Nanobody mutations at the surface of a Fibrobacter acyl-ACP thioesterase

The starting design was a 118-residue nanobody modeled against an acyl-ACP thioesterase from an unclassified Fibrobacter, possibly a single domain of that enzyme.

Target: MEQGITTKDFEIRFSDCDHHSRLKLSNLFLFMEETAIADAEANGFGLWKMMKAGYTTVITRIKIRILHQPVWGEKISISTWAKDFYKDKVVLKDYSIVDSQGHSIAQATSSWLLVNMKTGKSENPANSPYPIPLFAGKNALPEMMDILSPEIEPRVLRTEQAHYSDLDMNNHVNHCRYVDWVMDSLDADEVKSRRIRSIQMNFISQVPLGGNVAIVRFKNTNHHAYIFGMNEDDMQAAQTAGGLLATGNAQPPRCHFQARIGFAD

Starting nanobody: QVQLVETGGGLVQAGGSLRLSCATSGFLNDLNVVGWYRQAPGKERELVASILNPLATYYADSVKGRFTISRDNAKNTISLEMNSLKPDDTAVYYCNINDIEDESSSNWGQGTQVTVSS

This is the structural model for those sequences.
Amino acid sequence: MEQGITTKDFEIRFSDCDHHSRLKLSNLFLFMEETAIADAEANGFGLWKMMKAGYTTVITRIKIRILHQPVWGEKISISTWAKDFYKDKVVLKDYSIVDSQGHSIAQATSSWLLVNMKTGKSENPANSPYPIPLFAGKNALPEMMDILSPEIEPRVLRTEQAHYSDLDMNNHVNHCRYVDWVMDSLDADEVKSRRIRSIQMNFISQVPLGGNVAIVRFKNTNHHAYIFGMNEDDMQAAQTAGGLLATGNAQPPRCHFQARIGFAD
Amino acid sequence: QVQLVETGGGLVQAGGSLRLSCATSGFLNDLNVVGWYRQAPGKERELVASILNPLATYYADSVKGRFTISRDNAKNTISLEMNSLKPDDTAVYYCNINDIEDESSSNWGQGTQVTVSS
Repeated sequence: MEQGITTKDFEIRFSDCDHHSRLKLSNLFLFMEETAIADAEANGFGLWKMMKAGYTTVITRIKIRILHQPVWGEKISISTWAKDFYKDKVVLKDYSIVDSQGHSIAQATSSWLLVNMKTGKSENPANSPYPIPLFAGKNALPEMMDILSPEIEPRVLRTEQAHYSDLDMNNHVNHCRYVDWVMDSLDADEVKSRRIRSIQMNFISQVPLGGNVAIVRFKNTNHHAYIFGMNEDDMQAAQTAGGLLATGNAQPPRCHFQARIGFAD
Repeated sequence: QVQLVETGGGLVQAGGSLRLSCATSGFLNDLNVVGWYRQAPGKERELVASILNPLATYYADSVKGRFTISRDNAKNTISLEMNSLKPDDTAVYYCNINDIEDESSSNWGQGTQVTVSS
């Protein structure tokens, strides 16, 4: 099997765009997801082959830096590759997104764990039953993706409920749908007047059909918005148990995802 | 500390069925691989089945087609449906939770006895 960097081409269709004729950022994440799937298949470590060997992979984080948000009718190419097996545990997979003239549109990085289903533990990616090609030193986005811990108490904006159309083949909310929920949490001026320069998504736990997610927003810093999806039932239980007298040891509400939006000046 | 409690074991005739259930005190999430293991007298503990999500399941060859693992994260429960039971399935069955990001984490229940007689 030939191994290399996988590239997929996309044309930005009418149905891919928001009401400003720009590619919905959730769809940009979907295109990256499709490219990563194609890469795994092309390089011999696709989902079904790995699962037959008792292994699977889990995406845990993704960060994208956006130089230009594509518009209706544009053509883009997305390339992806594994750049590093960080600490012998995490596969870092990078993405380069370019326009039809080869100009950079966006760069991204993602983190994945290789799971050995027989032990229930993450596995050193170098021990994968099917080699994962490594392109050391080829960076699209050399930034780290830390867990997000904003210091300011969140404000609950709304509750989202997972519906049929939110689910993917894994029978839970598609991770890219969280980007829609995050975008829906921005103020009108943030969407219209401010340019989104970056998005980091941390994926913590799945949301099943009918699951309720409290969308919470932390007070902005000058250039960032923090939006988390929290388990609604856990939020309600914590409020009941954690009135003014609560101190201490209660389990925190489950977090489904964390998002940080970076704005341009 | 996560606590695990297995139920559903017992005595059953060969060809019969049992459903094991495991209740957990902690939350289940996408980073937990949950599994059922068994240990027969004088033998090593062996994996029976494990699940991360509906598309990521694993079964020992000896139970494929007869056993089905499932999990319900909302109810914090893990189940093992056992059909077409054989005397060789006689063992203590343990449920287990592993956090894939924390190599030191591994939580086990006390076990439940399954005895298959002919």

All structures and binding outcomes here were computed rather than measured. Residues are numbered sequentially along each chain, without an antibody numbering scheme.

All three binding loops met the target. In CDR1, F27 lay against target D234, Q251 and R254, and D30 hydrogen-bonded to the backbone of target Q206. CDR2 gathered around target M117, with Y58 also covering target G54 and K118. In CDR3, I100 sat on a hydrophobic patch of target V58, L113 and V115, while E103 formed a salt bridge with target K89. Each round mutated the working design, the best nanobody so far, and was compared with it.

Round 1. L52M/S104T/S106Q left predicted affinity about the same. L52 had contacted target M117, and the longer, flexible methionine also reached target V58 and V115. T104 only grazed target K121, like the serine before it, and Q106 made no lasting contact. Binder Y37 and E103 lost hydrogen bonds to the target backbone, which may have offset the gains. The working design was unchanged.

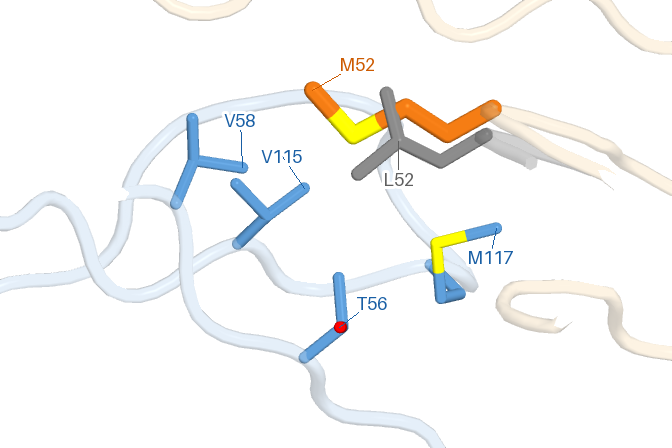
L52M near target V58, V115 and M117, with the old side chain gray, the new one orange and target residues blue. Only one of the repeated predictions is pictured each time, with dashes for its possible hydrogen bonds; the description keeps to bonds found in a majority of the models.

Round 2. With N29D/Y58F/E103Y, predicted affinity decreased sharply. Y103 made no stable contact, giving up glutamate's salt bridge to target K89 and its backbone hydrogen bond to K121. F58 kept target G54 and K118 but lost M117, and D29 drew back from target S205. Binder F27 and D30 lost contacts too, so the damage could not be assigned to one mutation. The variant was dropped.

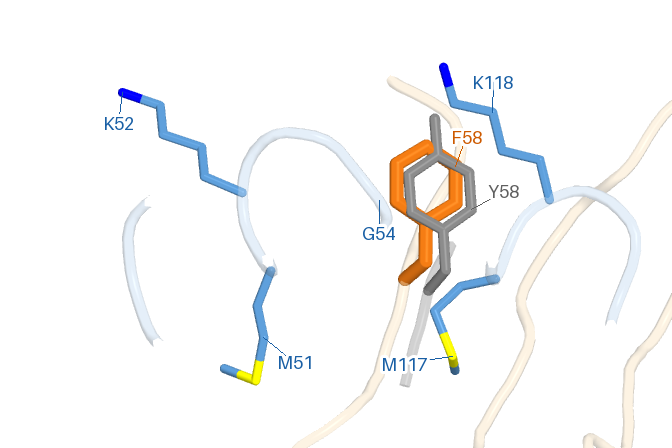
Y58F beside target G54, M117 and K118.

Round 3. F27T/L31F/N53W brought a large decrease in predicted affinity, and the complex could not be modeled reliably. Threonine removed the ring that had lain against target D234, Q251 and R254. L31 and N53 had only skimmed the target, and bulky aromatics there may have crowded it, though no dependable contacts were available to check this. None was kept.

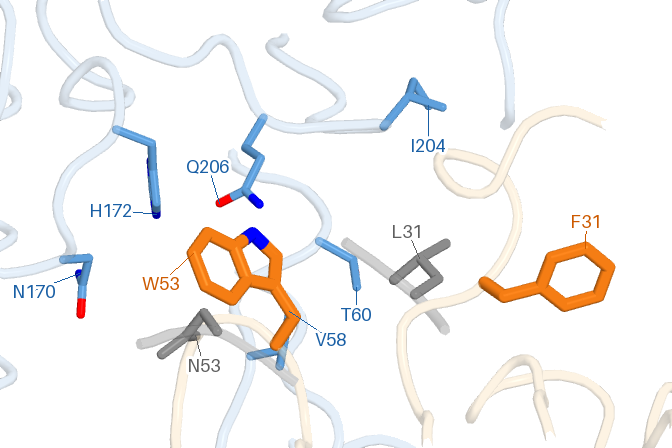
N53W and L31F laid onto the earlier design's pose, near target V58, T60, N170 and Q206.

Round 4. Predicted affinity increased with I100V/E103N. The smaller valine let go of target V58 but kept L113, V115 and the backbone hydrogen bond to S122. N103 lost the salt bridge to target K89, instead lying against K121 and hydrogen-bonding to both the backbone and side chain of S122. A short amide that can donate and accept hydrogen bonds plausibly suited this strand, although neither mutation was tested alone. The pair entered the working design.

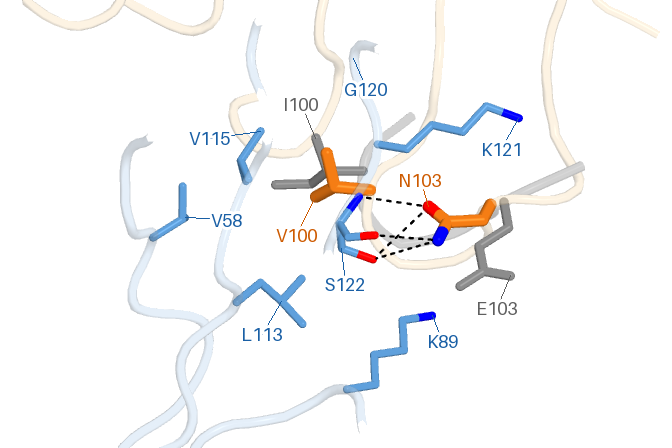
I100V and E103N with target K89, L113, V115, K121 and S122.

Round 5. D30L/L52W/N103T decreased predicted affinity greatly and gave no trustworthy complex. Leucine could not supply a side-chain hydrogen bond to target Q206, tryptophan added bulk beside target V58 and M117, and threonine replaced the amide that had engaged target S122. Any of these could have contributed, and the variant was discarded.

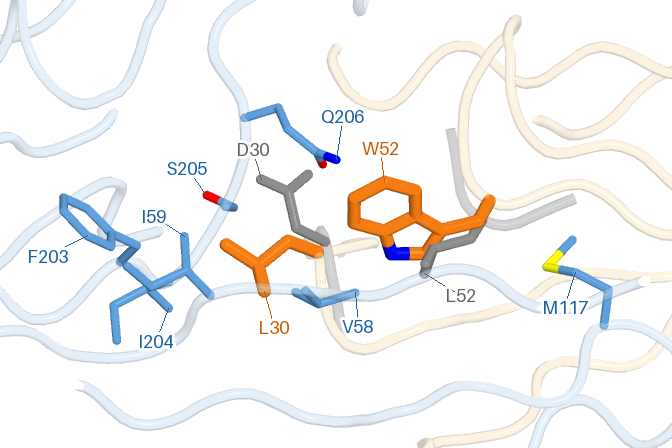
D30L and L52W near target V58, M117, S205 and Q206.

Round 6. Predicted affinity held roughly steady with D30H/L52M. Histidine extended the contact at position 30 across target F203 through Q206, hydrogen-bonding to the backbone of I204 instead of Q206. M52 added target V115. Touching more of the target was evidently not enough, and the working design stayed as it was.

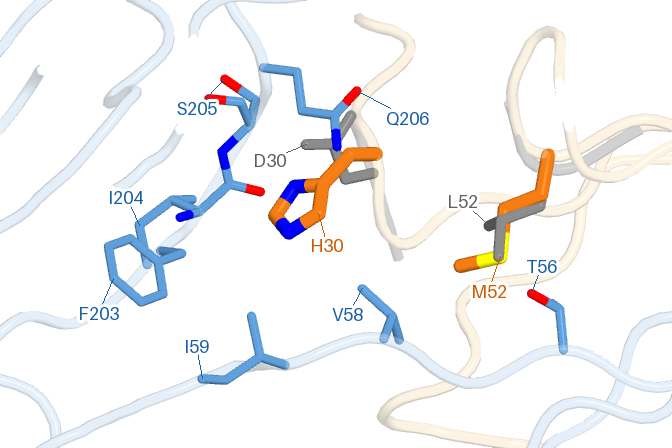
D30H and L52M with target V58 and the F203 to Q206 stretch.

Round 7. N29K/L31F/T57I made no appreciable difference to predicted affinity. K29 left target S205 for N231 and H256 and formed a salt bridge with D234. However, F31 lost leucine's contact with target T60, and binder D30 lost its hydrogen bond to target Q206. I57 remained peripheral. Gains and losses may have canceled, and nothing was carried forward.

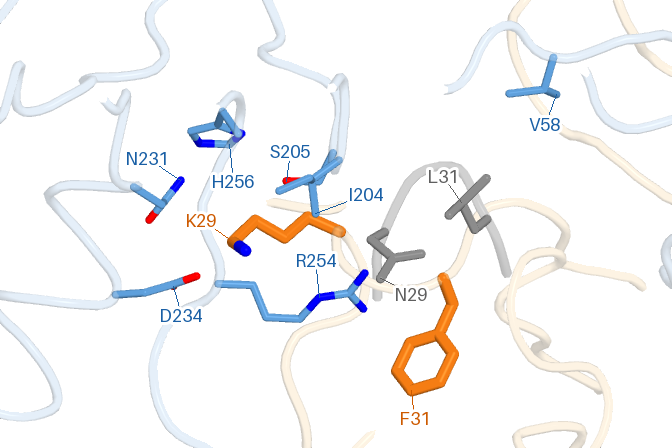
N29K and L31F among target V58, S205, N231, D234 and H256.

Round 8. L52P/Y58P caused a steep decrease in predicted affinity, with no credible bound arrangement. Both original side chains had contacted target M117. Proline has little reach, lacks a backbone NH and restricts the chain's shape, so these mutations probably distorted CDR2 as well as stripping its contacts. Both were set aside.

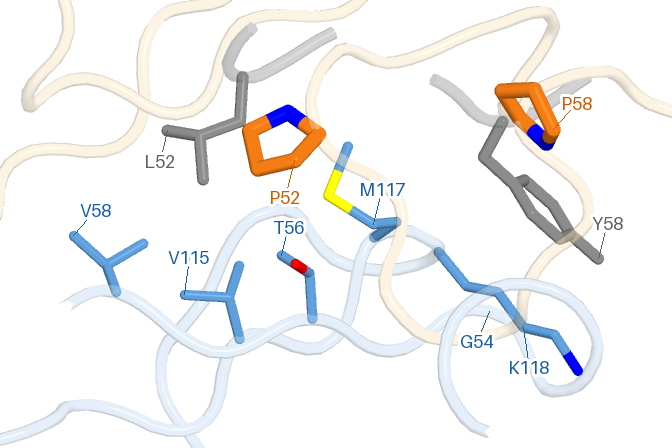
Y58P and L52P laid onto the earlier design's pose, near target G54, V58, M117 and K118.

Round 9. For N29V/P54R/V100R, predicted affinity decreased by a wide margin. R100 kept the backbone hydrogen bond to target S122 and contacted V58 and V115, but lost L113. Placing a charge on this hydrophobic patch was probably costly. Meanwhile V29 lost target S205, and position 54 shifted from target H172 to N171. The working design stood.

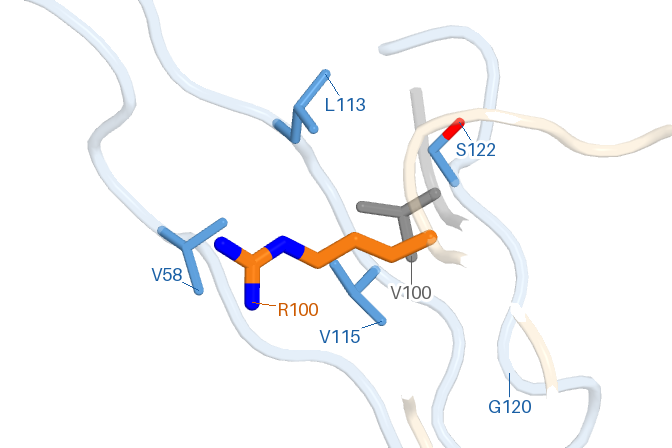
V100R with target V58, L113, V115 and S122.

Round 10. N98Y/N103Q decreased predicted affinity. Y98 moved from target G120 to K121 and S122, hydrogen-bonding to the latter. Q103, one methylene longer than asparagine, reached target K89 and kept a hydrogen bond to S122, but lost those involving the backbone. Binder V100 also lost its bond to target S122, suggesting that the larger residues pushed CDR3 out of alignment. Neither was retained.

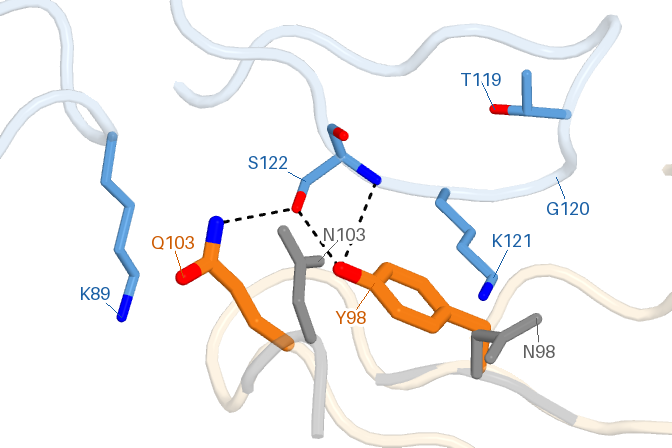
N98Y and N103Q beside target K89, G120, K121 and S122.

Round 11. Predicted affinity also decreased with F27V/L55F. Valine kept only target R254, losing D234 and Q251, apparently too small to span what the ring had covered. F55 exchanged target M169 and N170 for the hydrophobic L47 and W48, and binder V100 slipped off target L113. The variant was not adopted.

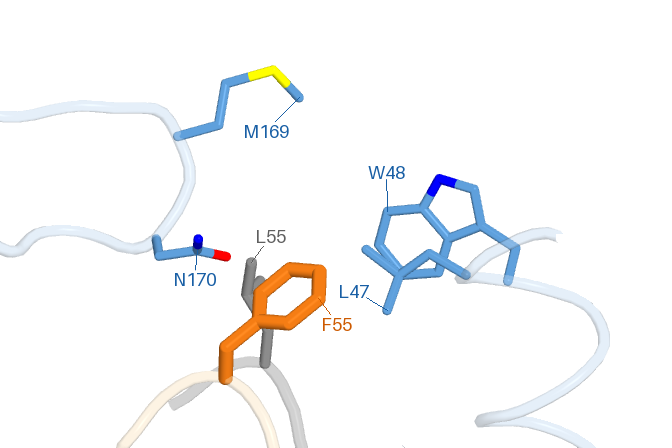
L55F among target L47, W48, M169 and N170.

Round 12. A large decrease in predicted affinity followed Y58E/V100T. E58 stayed against target M117 and K118 but lost G54 and made no salt bridge with the lysine. T100 retained target V115 and the backbone bond to S122 but lost L113. Threonine is about valine's size, so its hydroxyl may have been a poor match for the nonpolar patch, though losing the tyrosine could have mattered as much. Both were dropped.

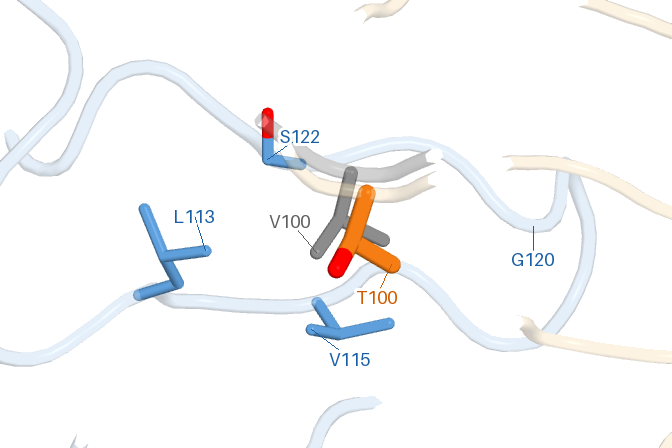
V100T with target L113, V115 and S122.

Round 13. F27L/N98Y decreased predicted affinity substantially. Leucine held target D234 and R254 but lost Q251, while Y98 contacted target G120 and K121. Binder L52 and Y58 also lost contacts. These modest shifts did not readily explain so large a decrease, and the working design was kept.

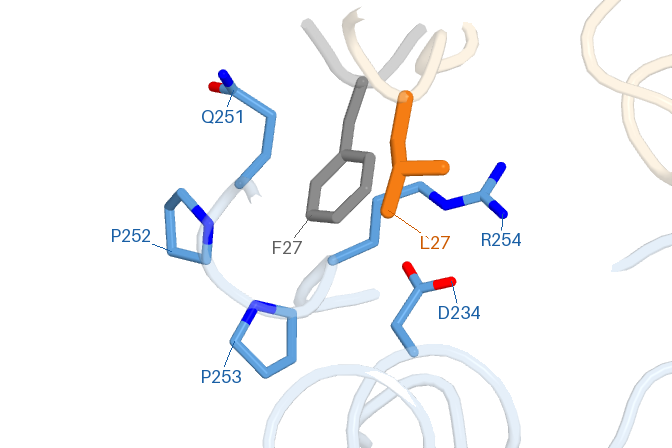
F27L near target D234, Q251 and R254.

Round 14. D30G/P54A increased predicted affinity. Glycine gave up aspartate's hydrogen bond to target Q206 and only brushed I204 and S205, while neighboring binder L31 settled against Q206. Position 54 moved from target H172 to N170, forming a backbone-to-backbone hydrogen bond, and binder N53 also met N170. Alanine has the backbone NH that proline lacks, and both mutations may have let their loops settle more comfortably. Together they joined the working design.

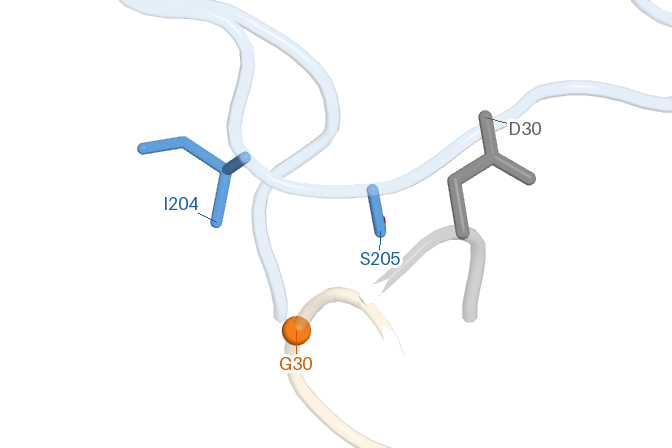
D30G near target I204 and S205, with the old binder laid onto the new pose.

Round 15. With L28V/L52W, predicted affinity decreased. Position 28 stayed at the fringe, near target R254. W52 added target T56, V58 and Q206 to leucine's contact with M117, but binder L31, V33 and A54 lost contacts with target Q206, M117 and N170, respectively. The large ring seemed to gain its place at its neighbors' expense. The variant was set aside.

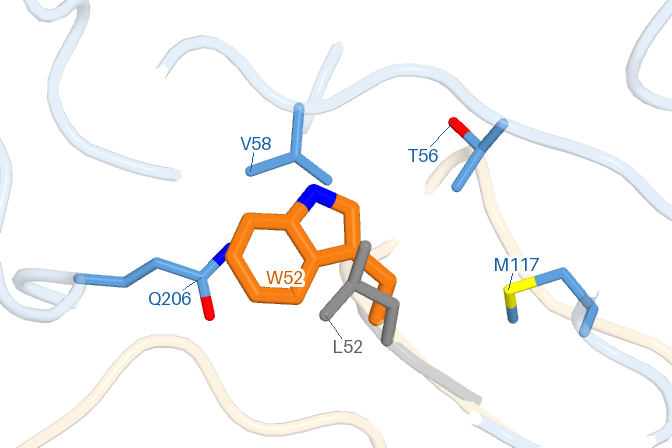
L52W with target T56, V58, M117 and Q206.

Round 16. G30L/L31S produced a decrease in predicted affinity. L30 spread over target F203 through Q206, but S31 lost leucine's hold on target V58 and Q206. The hydrophobic side chain may have been more useful at position 31 than at 30. The working design did not change.

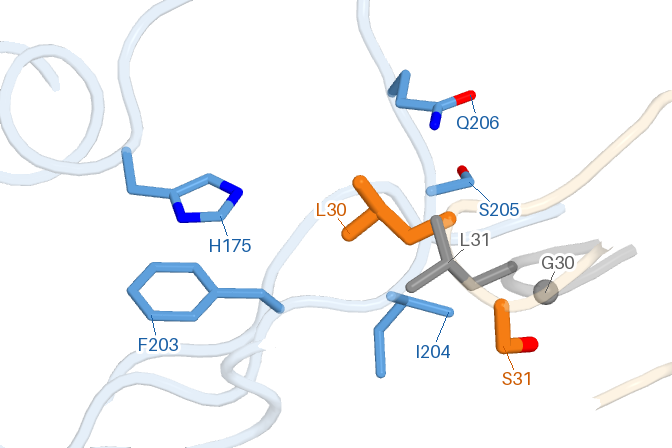
G30L and L31S near target F203 through Q206, with the old binder laid onto the new pose.

Round 17. Predicted affinity increased with T57I/D99H/S105K. I57 only grazed target M51 and M117, and positions 99 and 105 had no persistent target contact before or after. Binder L55 gained contact with target W48. The contacts did not really explain the increase, which might reflect loop shape or a more positive charge. All three mutations were kept.

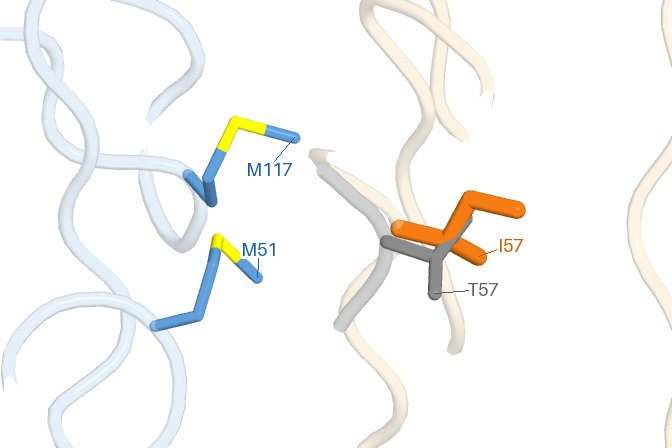
T57I near target M51 and M117.

That variant was the best overall, carrying D30G/P54A/T57I/D99H/I100V/E103N/S105K. Its modeled interface was confident, and its predicted affinity was far higher than the starting design's.

Final nanobody: QVQLVETGGGLVQAGGSLRLSCATSGFLNGLNVVGWYRQAPGKERELVASILNALAIYYADSVKGRFTISRDNAKNTISLEMNSLKPDDTAVYYCNINHVEDNSKSNWGQGTQVTVSS

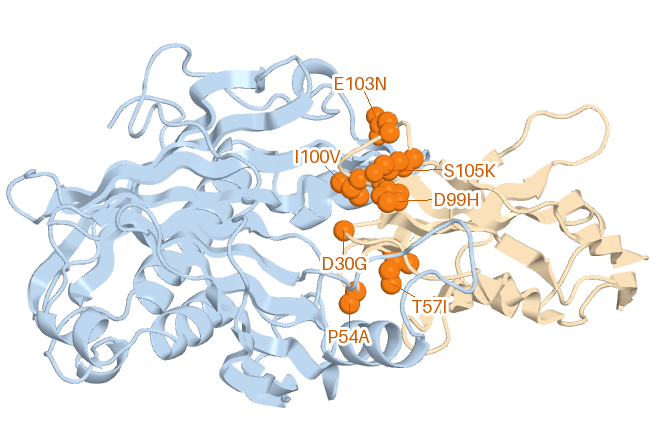
The final complex, with the target pale blue, the binder pale orange and side chains that differ from the start as orange spheres.

What this target wants from a binder has to be inferred from groups of mutations, since none was tested alone. In CDR3, the predictions favored a compact hydrophobic residue at binder position 100, against target L113 and V115, and asparagine at 103, hydrogen-bonded to target S122. Asparagine at 98 fitted alongside target T119 through K121. Around target M117 and K118, they favored tyrosine at binder 58 and a medium-sized hydrophobic residue at 52, supported by hydrogen bonds from binder Y37 and S50 to the target backbone. Binder A54 and L55 completed that side at target N170 and W48. In CDR1, they favored phenylalanine at 27, against target D234 and R254, and leucine at 31, against target V58 and Q206, with glycine beside it at 30.

The predictions argued against shrinking binder F27, replacing Y58, putting a polar or charged residue at 100, or placing tryptophan or proline at 52, leucine at 30 or tyrosine at 98. Larger side chains often touched more of the target without increasing predicted affinity. The favored designs combined well-fitted hydrophobic residues with loops that could hydrogen-bond to the target's backbone.